Substitutions in a minibinder against a Microgenomates glycosyl transferase family 1 domain-containing protein

Target sequence: MAQHSKIIIGTQAKAIFIGRLDEDTGIAAYRRLAKLRHIKLVEYTNTPDAAKFLPLFDYAFVSRYLTILEALKAGIAVFAHYNNPIKYDYLTLTPFVKYIHIFSDPLTVNLKIDPGEISQGQKWARTQTWSKLAKVYERLWQK

Starting binder sequence: MSISELFLIVLPIFAPMIRKLIKKNKGDKDRIKKFIIMPLNDIAFELGEEPISDEELTDEFFDEFMRLLEKSRQ

Predicted structure:
């Protein structure tokens, strides 16, 4: 037990970023958030299978529709960055907007997450059919 | 992969969101074009394809997308 009155420091929280560097994926904002809050950030770029690593992390720093769905299914907190009104519309018009945490300025982020919210988002995401996505992947393999 | 092939993949997933955006923006063509590039490039990322630029989404391709979007309502 720490004898200091200031802080007891435990295991560092970990966040996963999945995204392309050649898109406005918010990587700069996510790196700044991780630095400000002393979060270990692991970045997966141009890695289509990266979603399999989601359960290893406390936070998902992801802003793509399909990646967000995978993070919700994995039962981890999702933080989605926007830096323009078009990306804001993209995130706010999603069917899962109530299960994600949308931010622009990393300084405004509240990392305290209700476990009930995580559970509800996971339950919702697991009921979503993948038939549209399966058709996408079938077309890929036929090429 | 052609841009038109990408439209066929994007619409089954994103058409409801795109319709909501169109209604919200009341025909602001430039804003709608900028919006639809996002799901196109999300799918391009999943496919390992190069992202498309604003210049590659020509008015002809945009008109094709809008026609397919309306058809997908049926």
């Amino acid at each position: 037990m720490a004898q200091h009155s200031k802080i007891i420091i435990g295991t560092q929280a970990k966040a996963i970023f999945i995204g392309r560097l050649d898109e406005d994926t918010g990587i700069a904002a996510y790196r700044r958030l991780a630095k400000l809050r002393h979060i270990k950030l692991v970045e997966y770029t141009n890695t289509p299978d990266a979603a399999k690593f989601l359960p290893l992390f406390d936070y998902a720093f992801v802003s793509r529709y399909l990646t967000i769905l995978e993070a919700l299914k994995a039962g981890i907190a999702v933080f989605a960055h926007y830096n323009n009104p078009i990306k804001y519309d993209y995130l706010t018009l999603t069917p899962f907007v109530k299960y994600i945490h949308i931010f622009s300025d990393p300084l405004t982020v509240n990392l305290k997450i209700d476990p009930g919210e995580i559970s509800q988002g996971q339950k919702w995401a697991r009921t979503q059919t993948w038939s549209k996505l399966a058709k996408v992947y079938e077309r890929l393999w036929q090429k | 992969m052609s841009i038109s092939e990408l439209f066929l993949i994007v619409l089954p997933i994103f058409a409801p969101m795109i319709r909501k955006l169109i209604k919200k923006n009341k025909g602001d063509k430039d804003r709608i074009k900028k919006f639809i590039i996002m799901p196109l490039n999300d799918i391009a990322f999943e496919l390992g394809e190069e992202p498309i630029s604003d210049e590659e989404l020509t008015d002809e391709f945009f008109d094709e997308f809008m026609r397919l979007l309306e058809k997908s309502r049926q």

The 74-residue binder uses two helices to cover a largely helical site. This includes the target's Tyr65, Leu66, Ile86, Asp89, Tyr90, Leu93, Val136 and Leu140, with Arg20 and Arg64 in adjoining loops. All structures and effects described here are model predictions, untested by experiment. Each round alters the running best, initially the starting binder.

Round 1 makes L47I in helix 2, where the leucine touches target Leu140. Judged against the running best, L47I confers no predicted change in binding and is set aside. Isoleucine meets target Tyr137 instead, apparently exchanging one hydrophobic contact for a comparable one.

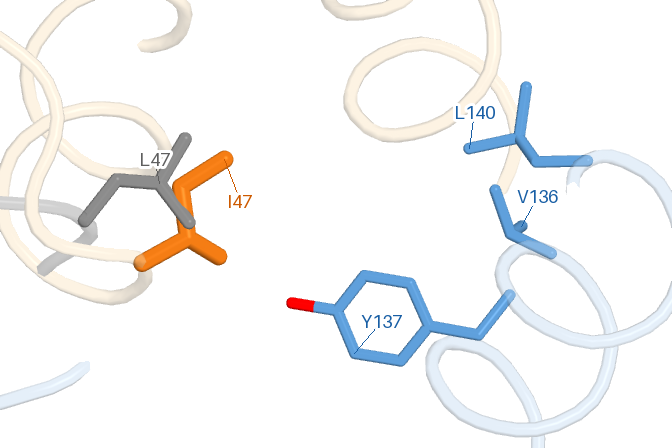
L47I near target Val136, Tyr137 and Leu140, with the old side chain gray, the new one orange and target residues blue. Throughout, dashed lines are the polar contacts of just the one model drawn; the discussion ignores those that don't recur across predictions.

Round 2 combines K20G and D42L. Lys20 in helix 1 lies against target Leu93, while Asp42 in helix 2 forms a salt bridge with target Arg64 and a hydrogen bond with Tyr90. By the model's reckoning, the variant is a far weaker binder and is dropped. No reliable complex emerges. Leucine cannot make those polar bonds, and glycine tends to destabilize helices, so either could be responsible.

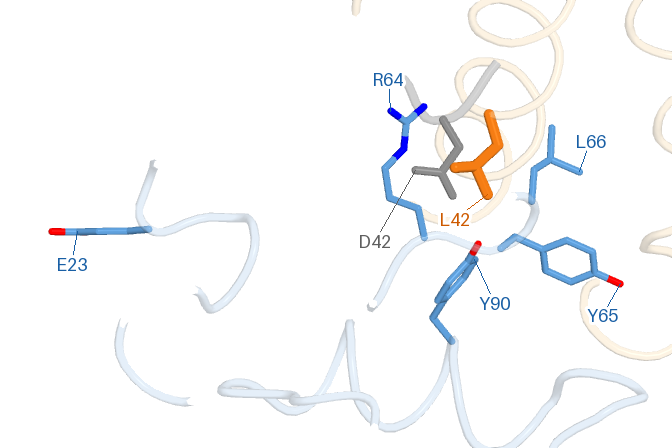
D42L near target Arg64, Tyr65, Leu66 and Tyr90.

Round 3 tries L47P, again replacing the leucine beside target Leu140. For the binder carrying L47P, predicted association is strongly disfavored, and leucine stays. The binder shifts, bringing proline against target Ile18, while its Met17 loses target Tyr65 and its Phe45 loses target Arg20 and Arg64. Proline lacks a backbone amide hydrogen and probably distorts helix 2, which contacts gained elsewhere do not offset.

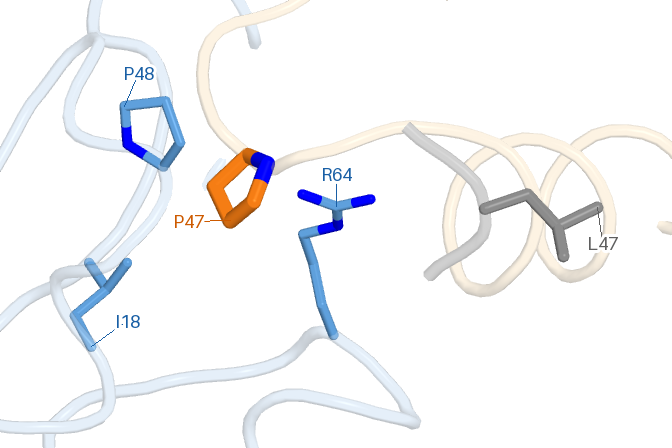
L47P near target Ile18, Pro48 and Arg64, with the old binder overlaid on the new pose.

Round 4 makes D42N, changing only the aspartate bonded to target Arg64 and Tyr90. Once D42N is in the sequence, expected affinity is much lower, so aspartate is kept. The model finds no dependable placement for the binder. Asparagine is similar in size but neutral, which points to the charge pairing with Arg64 and suggests that D42L alone could explain round 2.

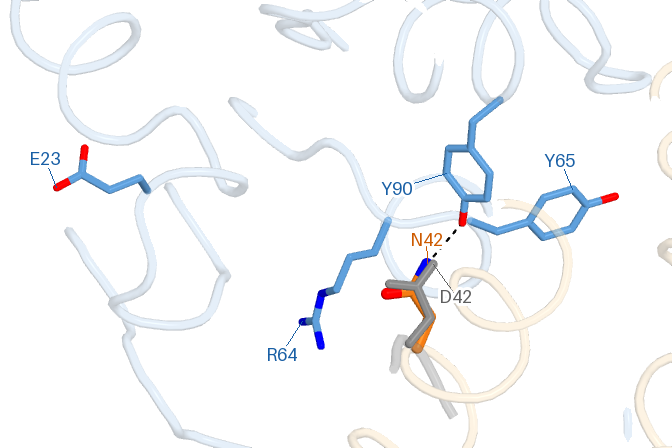
D42N near target Arg64, Tyr65 and Tyr90.

Round 5 pairs K24R with P51V. Lys24 in helix 1 forms a salt bridge with target Asp89, and the loop residue Pro51 rests against target Arg20. The pair leaves modelled binding essentially unchanged and is not retained. Arginine preserves the bridge and reaches target Leu93, while valine only grazes target Arg20 and Asp22. Either positive side chain seems to suit Asp89.

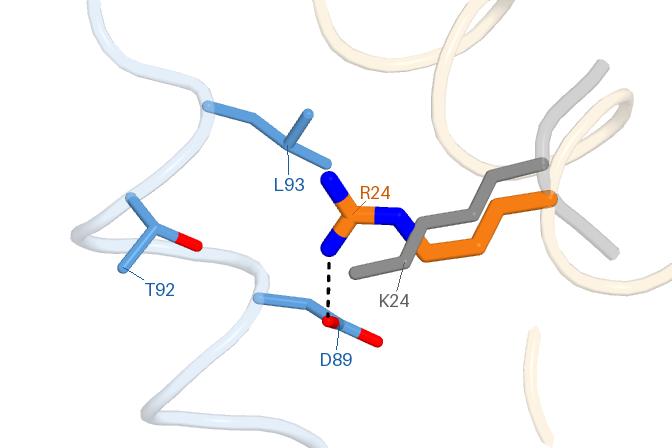
K24R near target Asp89, Thr92 and Leu93.

Round 6 introduces L8F in helix 1, where Leu8 makes a backbone hydrogen bond to target Arg139. Against the running best, L8F confers no appreciable change in predicted binding, and leucine remains. Phenylalanine merely brushes Arg139, suggesting that neither the earlier bond nor added bulk matters much here.

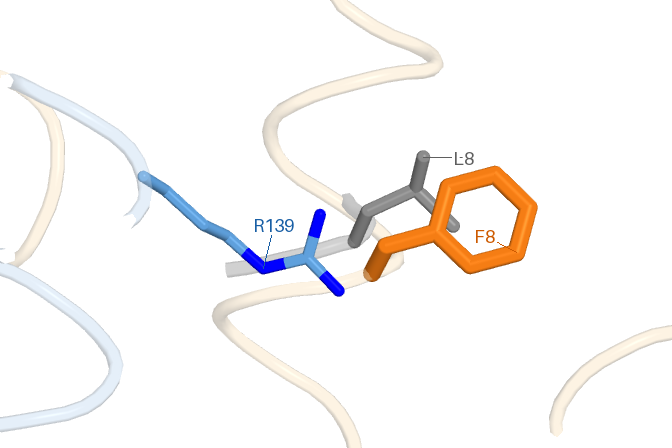
L8F near target Arg139.

Round 7 combines M17L and P51D. Met17 in helix 1 nestles among target Tyr65, Tyr90, Leu93 and Thr94, and Pro51 adjoins target Arg20. By the model's reckoning, the variant is about as good a binder as the running best, which stands. Leucine keeps methionine's partners, consistent with a pocket that accepts either hydrophobic residue. Aspartate adds a salt bridge to Arg20, with no net benefit evident for the pair.

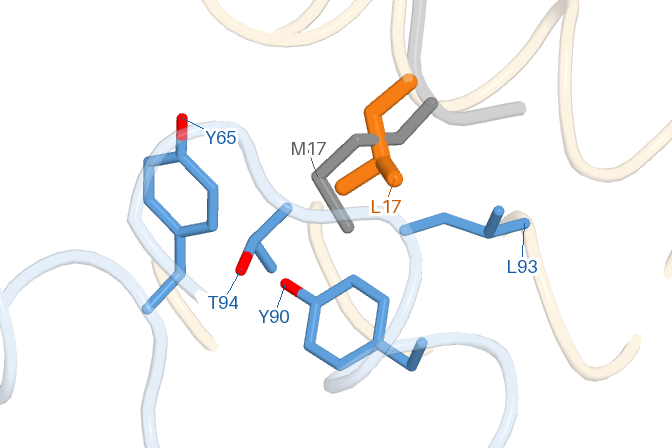
M17L near target Tyr65, Tyr90, Leu93 and Thr94.

Round 8 makes F35M in helix 2, where the ring contacts target Ile86, Asp89 and Tyr90. With F35M, predicted association is disfavored relative to the running best, so phenylalanine stays. Methionine keeps Ile86 and Asp89 but loses Tyr90, and binder Ile13 loses target Tyr65. A flexible chain probably fills this space less well than an aromatic ring.

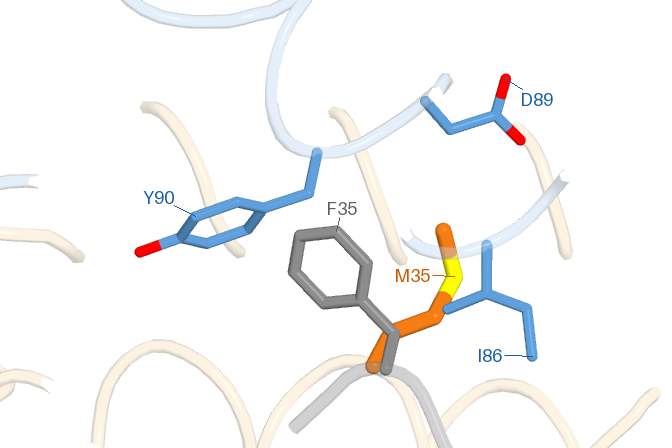
F35M near target Ile86, Asp89 and Tyr90.

Round 9 makes I13V in helix 1, where isoleucine touches target Tyr65 and Leu133. Once I13V is in place, expected affinity is lower, and it is discarded. Valine has the same partners, so the contacts do not explain the loss. Its smaller size or poorer fit to a helix may contribute.

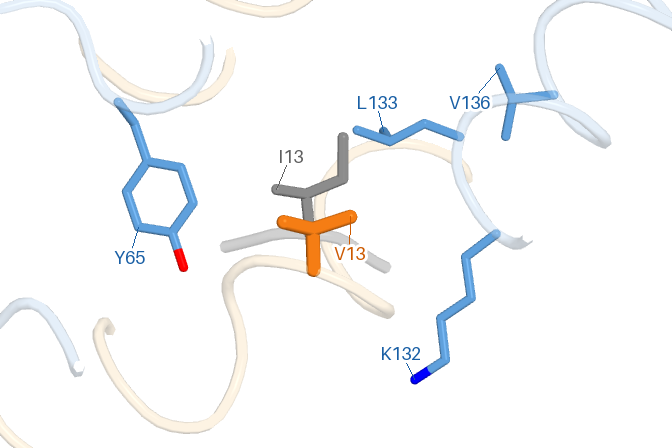
I13V near target Tyr65, Lys132, Leu133 and Val136.

Round 10 combines F14M and L21I in helix 1. Phe14 lies against target Tyr65, and Leu21 against target Asp89 and Leu93. Together they leave predicted binding about the same and are not carried forward. Methionine retains Tyr65, isoleucine retains only Leu93, and binder Ile43 gains target Leu66. Both positions stay hydrophobic, which may account for the tolerance.

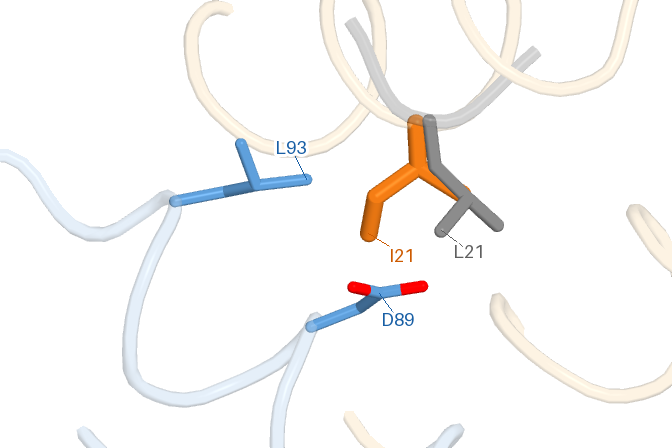
L21I near target Asp89 and Leu93.

Round 11 pairs L21F with N25F in helix 1. Leu21 contacts target Asp89 and Leu93, while Asn25 only skims Asp89. Judged against the running best, the pair confers improved predicted binding, and both are carried forward. Phe21 keeps leucine's partners, Phe25 remains marginal, and binder Arg31 loses its salt bridge to Asp89. Larger rings may bury more surface, but the contacts offer no clear explanation, and neither substitution can be credited alone.

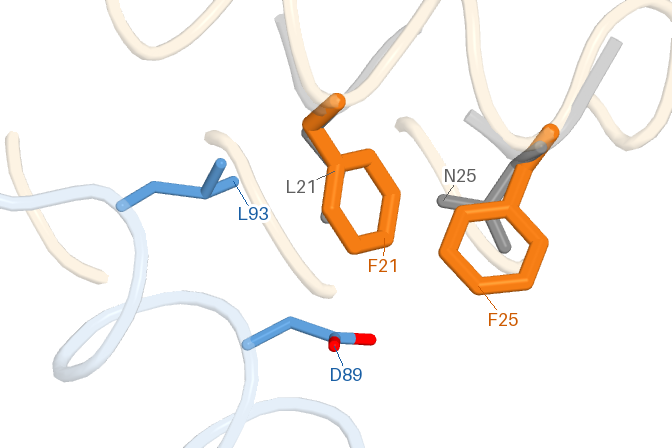
L21F and N25F near target Asp89 and Leu93.

Round 12 makes R31N in helix 2, where arginine now leans on target Ile86. By the model's reckoning, this variant binds about as well as the running best, so arginine is left in place. Asparagine still touches Ile86, which binder Phe21 also reaches. With its salt bridge already gone, the positive charge appears dispensable.

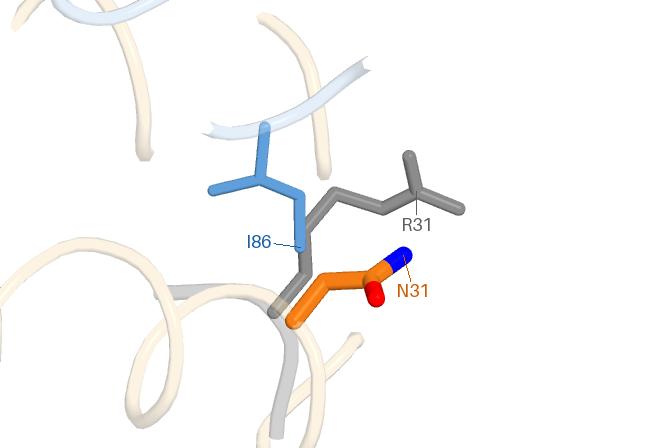
R31N near target Ile86.

Round 13 makes M17E, replacing the methionine among target Tyr65, Tyr90, Leu93 and Thr94. For the binder carrying M17E, modelled association is heavily disfavored, and methionine is retained. Glutamate hydrogen-bonds to Tyr65 and touches target Pro95 but loses Tyr90, Leu93 and Thr94. Since leucine was tolerated in round 7, the likely cost is placing a charge in a largely hydrophobic pocket.

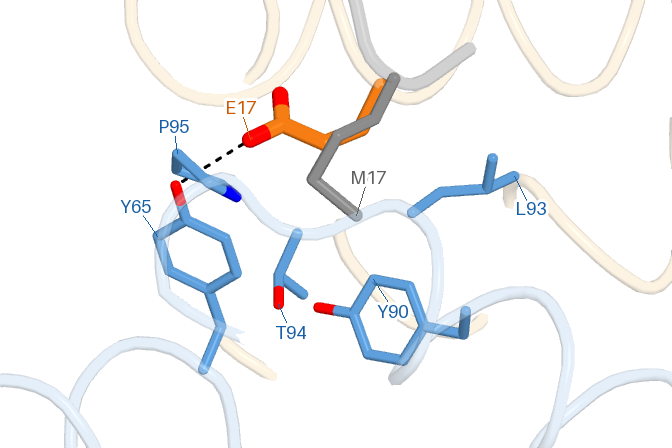
M17E near target Tyr65, Tyr90, Leu93, Thr94 and Pro95.

Round 14 combines I9K and F35H. Ile9 in helix 1 has only glancing contact with target Val136, while Phe35 now sits against target Ile86, Tyr90 and Leu93. With both in the sequence, expected affinity is far lower, and neither is kept. No credible binding arrangement is found. Both put polar groups by hydrophobic surfaces. Round 8 makes F35H a plausible cause, but I9K cannot be excluded.

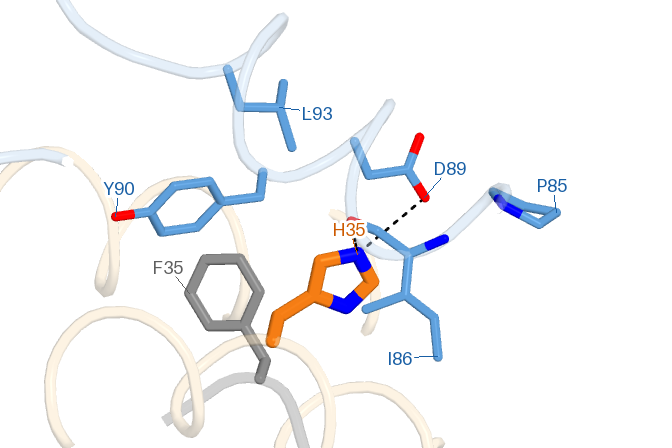
F35H near target Ile86, Asp89, Tyr90 and Leu93.

Round 15 makes E49K in the loop, where Glu49 forms a backbone hydrogen bond with target Arg20. E49K leaves computed binding much as it was and is not adopted. Lysine makes no persistent target contact, while binder Glu5 gains target Trp141. The loop bond seems to contribute little.

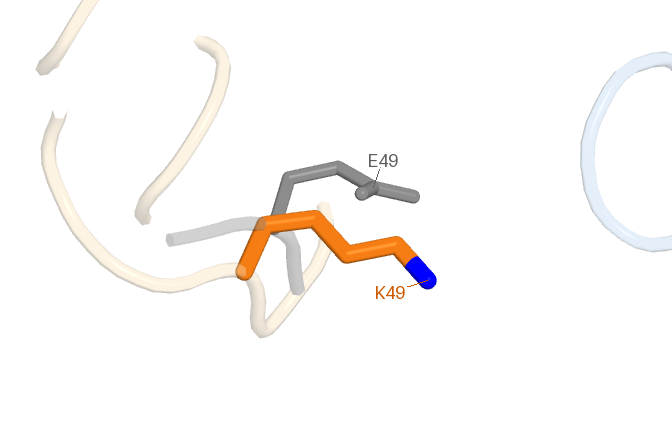
E49K, with no target residue close enough to be drawn.

Round 16 makes M38L in helix 2, where methionine contacts target Ile86, Lys87 and Tyr90. Judged against the running best, M38L confers improved predicted binding and is kept. Leucine has the same partners, and binder Asp42 gains contact with target Tyr65. The less flexible leucine may cost less to order on binding and help seat the helix.

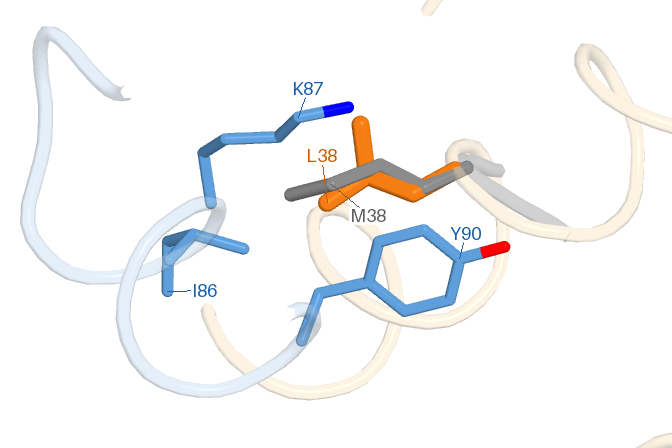
M38L near target Ile86, Lys87 and Tyr90.

The best design overall carries L21F, N25F and M38L. It is predicted to bind better than the starting binder, with a confidently modelled interface.

Final binder sequence: MSISELFLIVLPIFAPMIRKFIKKFKGDKDRIKKFIILPLNDIAFELGEEPISDEELTDEFFDEFMRLLEKSRQ

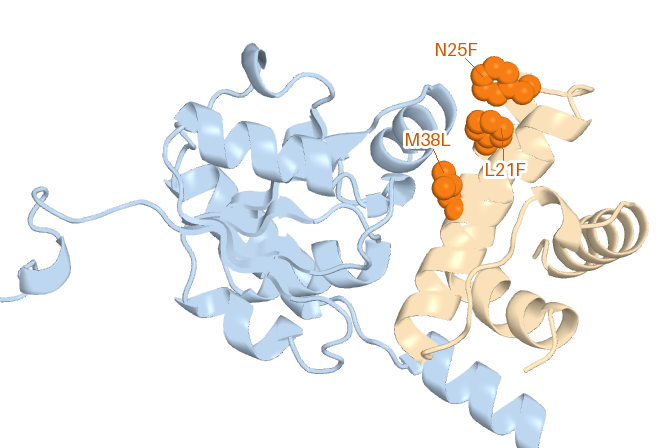
The whole final complex, with the target pale blue, the binder pale orange and side chains that differ from the start as orange spheres.

The predictions favor a hydrophobic binder face over the target's Tyr65, Ile86, Tyr90 and Leu93, together with binder Asp42 bonded to target Arg64 and Tyr90. On the binder, they favor methionine or leucine at 17, phenylalanine at 35, leucine over methionine at 38, and phenylalanines at 21 and 25 as a pair. Isoleucine is preferred to valine at 13, although that residue is not a prominent contact in the final model.

Binder positions 8, 31, 49 and 51 appear more tolerant. Position 24 accepts lysine or arginine opposite target Asp89, and position 47 accepts leucine or isoleucine. The predictions argue against neutralizing Asp42, placing a negative charge at 17, giving up the phenyl ring at 35 or putting proline at 47.